# Mutating a nanobody against a DUF5666 domain-containing protein

Target, a DUF5666 domain-containing protein: MLPPLRGALAVKLTGVSGFTGHGSVHYAAMEQGGVLTVSLSGVAGRRADIFADGERAASIAITNGRASATFSSTKGDKLPALADGAHIDIRQNGDIVLSGVLTRV

Starting nanobody, numbered sequentially along the chain: QLQLVESGGGLVQAGGSLRLSCTASGSTWLMGWFRQGPGKEREFVAVIVPLGGVTYYVDSVKGRFTISRDNAKNTLYLQMNSLKSEDTAVYYCAARSEEDPYSGMYWGKGTRVTVSS

Predicted structure:
């Protein structure tokens, strides 16, 4: 663990309800907020929403089934503080397509 | 197994500059530099995340050190300017694997930087 960071969290997201896509979420917790990096593959459509503990945290654009983006509360994104055990899911049109639980790494 | 190899350390006079490099053998997410001075514990120096280039530095190096990365080459850099004797340390590259986030932090063997007055 990096000493000046409050922690690092990660999860590999897996498909739910018959969806077969995958995702990777990394969160670097800082003193006042953090940085979230999200990568998706095998996800159809053009956009998806990222939810944390039931609240929408961000939206990500999808191209050819793939997406990659970084969100930072220190660069003005409205990103909630995330903690160990936070439930992450990816939603499209109200459906949860990928999910997982952030754990300390 | 992610391997990290540092280079660029050496002897430099106070006020001088050095550039450290670290090449990773695979995809990384969080990469950073730590250092351990004589008789001291290893301390954080700087960290960078992919995409967007978000960086953080320990206060004692802000304005003097710049961390950067070349994702195509899997290489991390630390540009160290205005070096002071208190910057004398072994500098370690550290990274987390993108493909195995639960494997913890990987460390290089370090590169020695000596700043003489």
């Amino acid at each position: 663990m990096l000493p000046p960071l409050r922690g690092a969290l990660a999860v590999k997201l897996t498909g739910v309800s018959g969806f077969t896509g995958h995702g990777s979420v990394h969160y670097a917790a800082m003193e006042q907020g953090g940085v979230l990096t999200v990568s998706l593959s095998g996800v159809a459509g053009r956009r998806a929403d990222i939810f944390a503990d039931g609240e929408r945290a961000a939206s990500i654009a999808i191209t050819n089934g793939r997406a990659s983006a970084t969100f930072s509360s220190t660069k003005g994104d409205k990103l909630p503080a995330l903690a160990d055990g936070a439930h992450i899911d990816i939603r499209q049109n109200g459906d949860i397509v990928l999910s997982g639980v952030l754990t300390r790494v | 197994q992610l391997q990290l190899v540092e280079s660029g350390g050496g002897l430099v006079q106070a006020g001088g500059s050095l550039r450290l490099s670290c090449t990773a053998s695979g995809s990384t997410w969080l990469m950073g530099w730590f250092r351990q001075g004589p008789g001291k514990e290893r301390e954080f120096v700087a960290v960078i995340v992919p995409l967007g280039g978000v960086t953080y530095y320990v206060d004692s190096v802000k304005g003097r050190f710049t961390i950067s990365r070349d994702n195509a080459k899997n290489t991390l850099y630390l540009q160290m300017n205005s070096l002071k004797s208190e910057d004398t340390a072994v500098y370690y590259c550290a990274a987390r694997s993108e493909e195995d986030p639960y494997s913890g932090m990987y460390w290089g063997k370090g590169t020695r930087v000596t700043v003489s007055s």

All structures and binding effects here are inferred by computation, not measured.

## Around target A8 and H26

The first candidate carries the binder mutation R96Y. The starting nanobody has no reliable pose, so R96 has no assignable contacts. Against the target, the variant is predicted to perform better than the start. Y96 rests on target A8 and V105, a nonpolar patch that probably suits a ring better than a charge. This candidate becomes the reference, the best design so far and the base for further mutations.

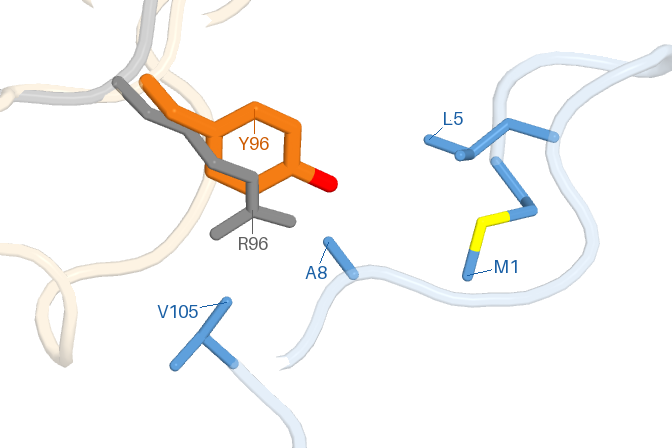
R96Y, with the old side chain in gray, the new one in orange, and target M1, L5, A8 and V105 in blue. The close-ups each come from a single predicted structure, whose polar contacts are dashed; the text follows the consensus of the predictions, so the two can differ.

W29M+L30D replaces binder W29, which lies against target A8, H26, Y27 and A28, and L30, which touches target L5. Predicted binding is far weaker than the reference's. No dependable pose remains, perhaps owing to the lost ring, the new charge beside a leucine, or both.

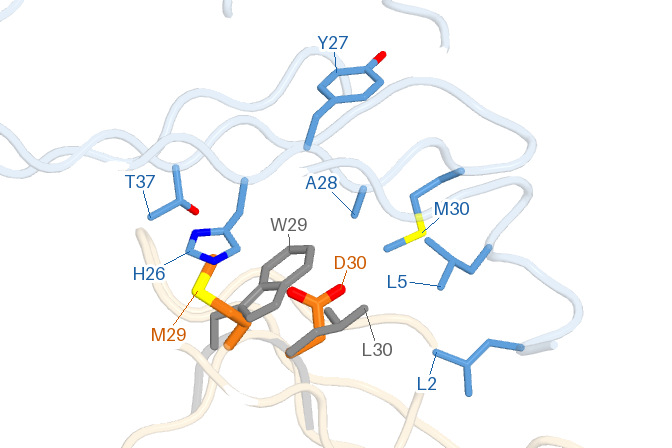
W29M+L30D laid onto the reference's pose, near target L5, H26, Y27 and A28.

Y96H changes the ring that meets target A8 and V105. This mutation weakens modelled binding and leaves the pose uncertain. The smaller, more polar histidine probably covers the patch less well.

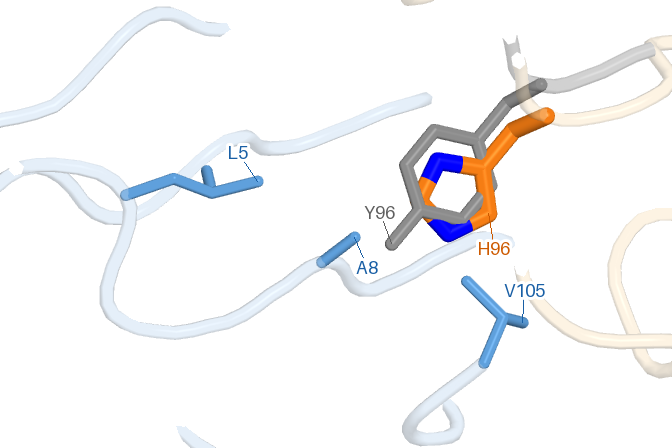
Y96H with target L5, A8 and V105.

## Across the target's strands

V49N replaces the binder valine that touches target V35. The variant is predicted to perform far worse than the reference. It cannot be placed reliably, which suggests that a polar amide is a poor substitute in this hydrophobic pairing.

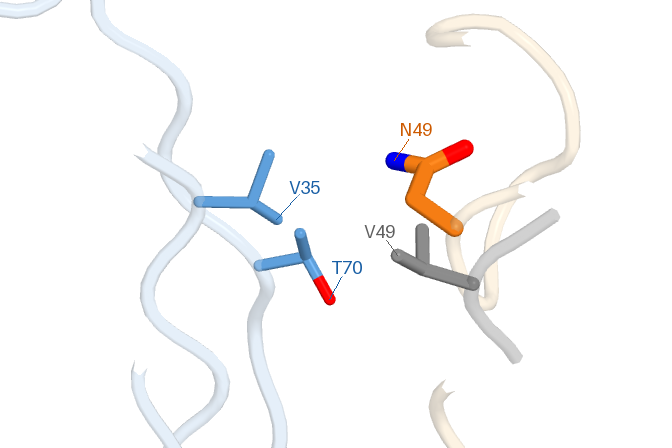
V49N with target V35 and T70.

W29T+G52E alters the tryptophan on target A8 and H26 to A28, and the glycine whose backbone hydrogen-bonds to target K75. Computed binding is much weaker than the reference's. The pose is unresolved, and this pair alone cannot show which mutation is responsible.

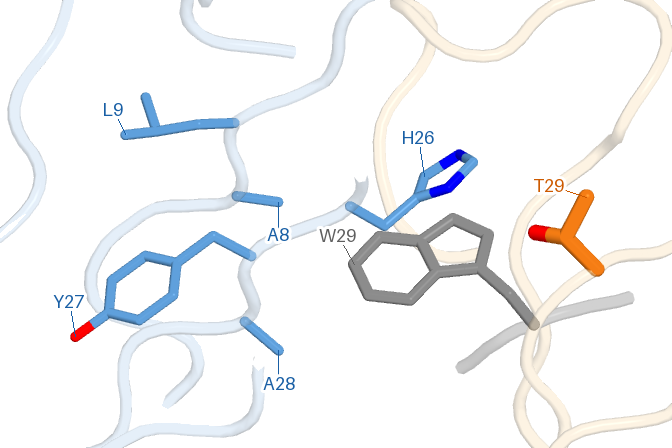
W29T with target A8, H26, Y27 and A28.

In L51Q+G53R, the original leucine grazes target S68, A69 and T70, and the glycine brushes target K75. The pair leaves predicted binding about as it is. Q51 sits as loosely as leucine, R53 finds no lasting partner, and binder G52 loses its bond to target K75. These contacts seem to contribute little here, and neither mutation is kept.

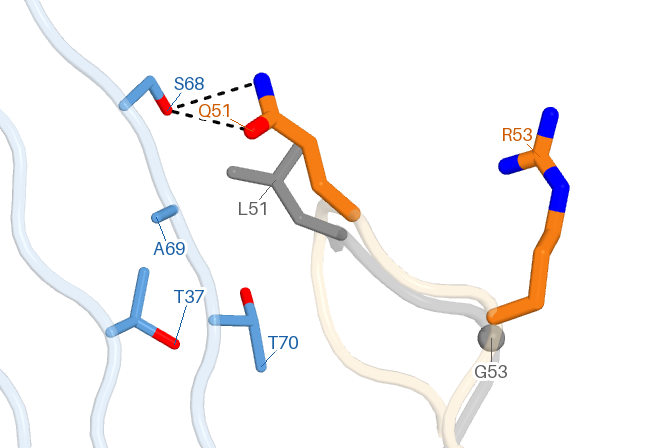
L51Q+G53R with target T37, S68, A69 and T70.

W29T now comes alone, at the ring that covers target A8 and H26 to A28. The variant is expected to perform far worse than the reference. It loses a credible pose even without G52E, probably because threonine cannot span the surface that tryptophan does.

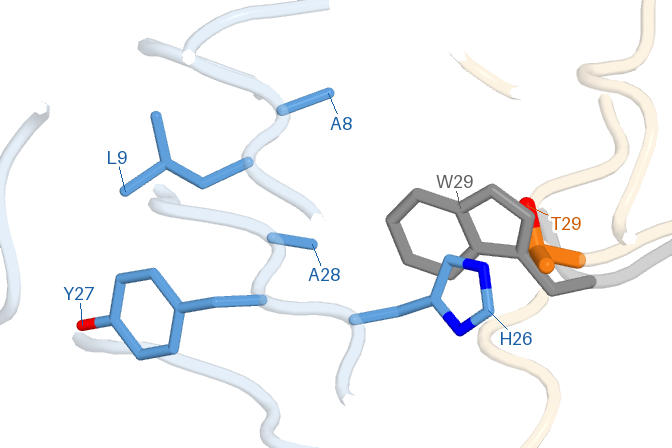
W29T laid onto the reference's pose, beside target A8, H26, Y27 and A28.

W29Q+L30I changes the same tryptophan and the leucine against target L5. Modelled binding is far weaker than the reference's, with no settled pose. Although L30I is not tested separately, the missing tryptophan is the simplest explanation.

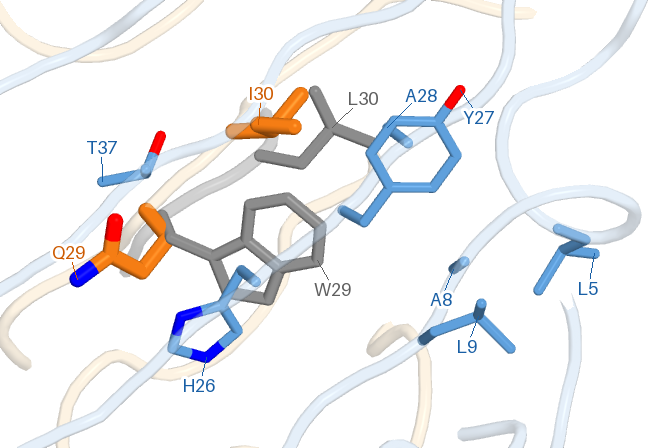
W29Q+L30I with target L5, A8, H26, Y27 and A28.

## Target V105 and the A8 to K12 stretch

Y96E puts a carboxylate where tyrosine contacts target A8 and V105. The mutation weakens predicted binding, and the binder has no clear placement. These nonpolar side chains probably offer nothing to offset stripping water from a charge.

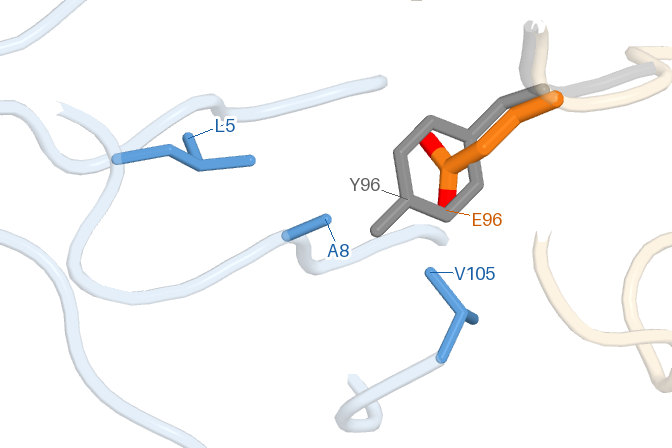
Y96E laid onto the reference's pose, near target L5, A8 and V105.

P101I replaces a binder proline lying against target A10 and K12. The variant is predicted to outperform the reference. I101 touches target A10, H26 and V105. Binder Y102 moves its hydrogen bond from the backbone of target K12 to that of A10, leans on that alanine and bonds to target T103, while binder Y96 leaves target A8. A branched hydrophobic side chain and a freer backbone may help the loop fit. The reference is now R96Y+P101I.

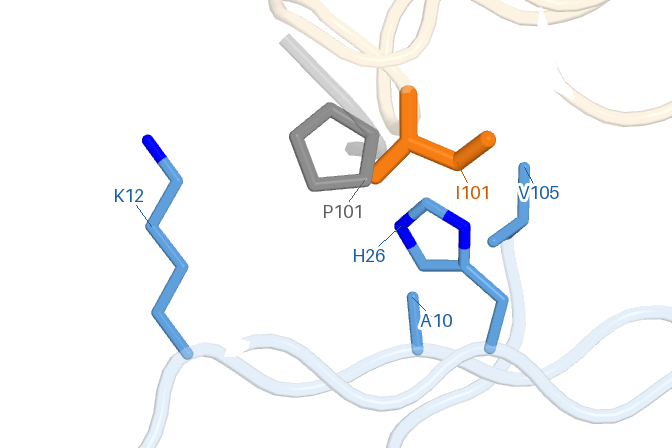
P101I with target A10, K12, H26 and V105.

Y96M exchanges the tyrosine, now touching only target V105, for a flexible chain. Computed binding is weaker than the reference's. M96 reaches target A8 and V105, and binder I101 and Y102 gain contact with target V11, but Y102 loses its hydrogen bonds to target A10 and T103. Taken with arginine, histidine and glutamate, this suggests that position 96 prefers a large aromatic ring.

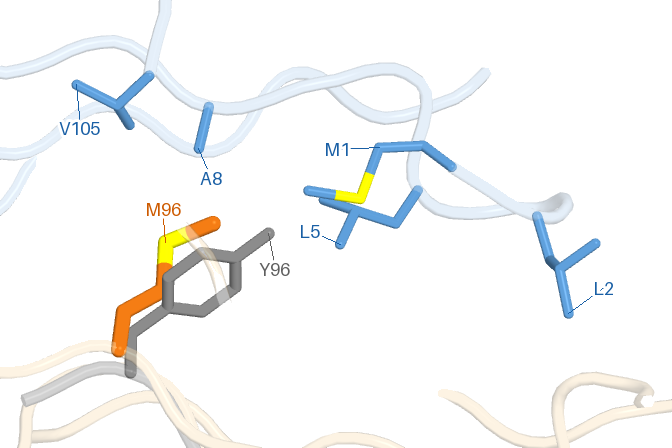
Y96M with target L2, L5, A8 and V105.

## Target V35 and the S68 to K75 stretch

G52K adds a side chain where the binder's backbone bonds to target K75. The mutation leaves predicted binding essentially unchanged. K52 trades that bond for contact with target T70 and a salt bridge to target D77, and several other contacts shift. Salt bridges often gain little when water competes for the charges, which may apply here. The reference keeps G52.

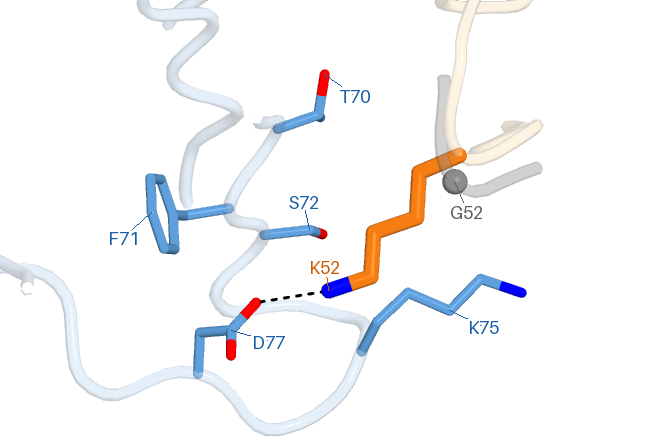
G52K with target T70, S72, K75 and D77.

Y56F removes the hydroxyl from a binder ring that touches target P4 and M30. The variant is predicted to perform better than the reference. F56 sits against target M30, Q32, V35 and T74; elsewhere, binder Y96 gains target L5 and binder G52 loses its bond to target K75. Without the hydroxyl, the ring may settle more easily beside the methionine and valine. Y56F joins the reference.

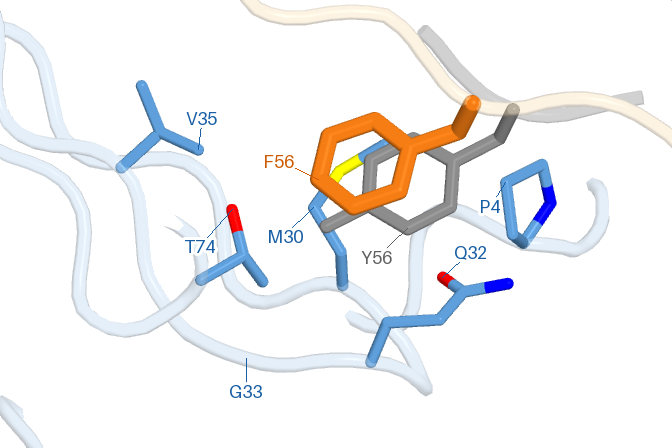
Y56F with target P4, M30, Q32, V35 and T74.

L51P+G104S changes a leucine that touches target S68 and bonds through its backbone to target T70, plus a glycine with no consistent target contact. Modelled binding is stronger than the reference's. P51 lies along target S68, A69 and T70, while S104 only skims target V105. The backbone of binder P50 gains hydrogen bonds to target T37 and T70, and binder F44 reaches target M30, though some packing is lost elsewhere. Consecutive prolines may hold the loop in a suitable shape, but neither mutation can be credited alone. Both enter the reference.

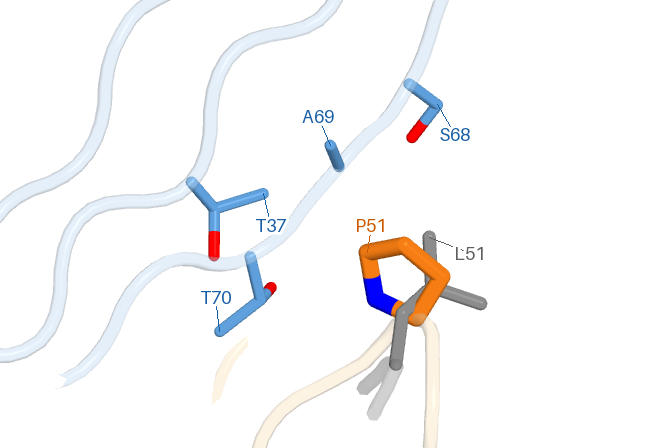
L51P with target T37, S68, A69 and T70.

F56Y returns the hydroxyl to the ring against target M30, V35 and T74. This mutation greatly weakens predicted binding. Y56 keeps those neighbors and adds hydrogen bonds to target S72 and T74, while binder F44 loses target M30. The contacts hardly explain so large a drop, though burying the hydroxyl may cost more than its bonds repay.

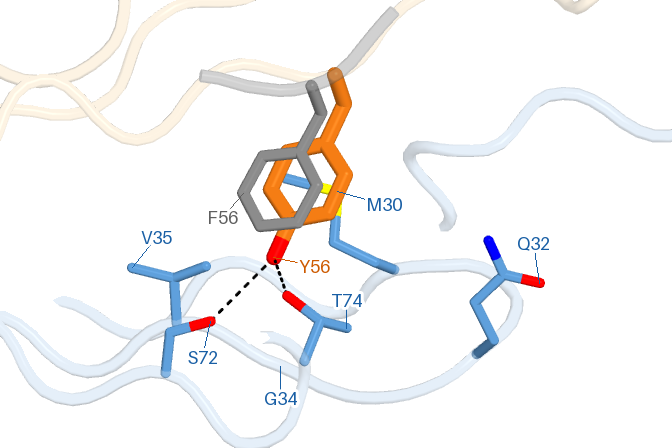
F56Y with target M30, V35, S72 and T74.

P51L+S103A replaces the proline along target S68 to T70 and a serine that just reaches target V105. The variant is predicted to perform worse than the reference. L51 touches target S68 and A69 and bonds through its backbone to target T70, and A103 stays marginal. Binder P50 and W29 lose their hydrogen bonds to target T37, with W29 bonding to target H26 instead. This fits a shaping role for P51, although S103A may contribute.

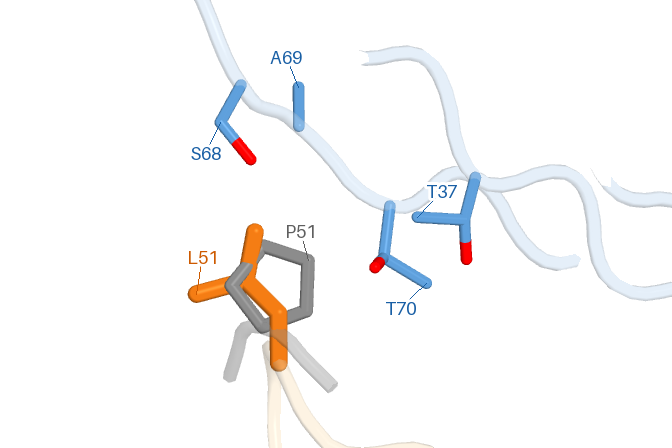
P51L with target T37, S68, A69 and T70.

## The whole interface

The best design overall is L51P+Y56F+R96Y+P101I+G104S. It is predicted to bind far better than the start, with a confidently modelled interface.

Its sequence: QLQLVESGGGLVQAGGSLRLSCTASGSTWLMGWFRQGPGKEREFVAVIVPPGGVTFYVDSVKGRFTISRDNAKNTLYLQMNSLKSEDTAVYYCAAYSEEDIYSSMYWGKGTRVTVSS

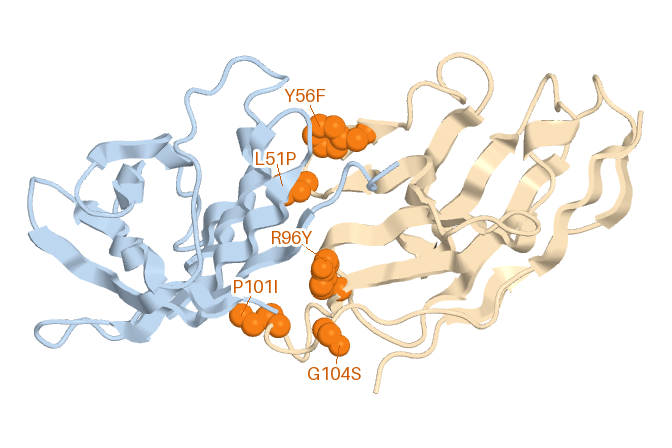
The final complex, with the target in pale blue, the binder in pale orange, and side chains that differ from the start as orange spheres.

The predictions favor a binder that covers this target's strands with aromatic and nonpolar side chains. They call for tryptophan at 29 over target H26 to A28 and T37, valine at 49 against target V35, and phenylalanine at 56 beside target M30, V35 and T74. They also favor tyrosine at 96 on target A8 and V105, and isoleucine at 101 against target A10 to K12 and H26. Proline at 51, introduced together with serine at 104, appears to suit target S68 to T70.

The same predictions argue against shrinking binder W29, making position 49 polar, adding a hydroxyl to F56, or replacing Y96 with a charged residue, histidine or methionine. Candidates with a positive charge at binder position 52 or 53 show no computed gain, and an extra salt bridge or hydrogen bond is not enough reason to expect tighter binding.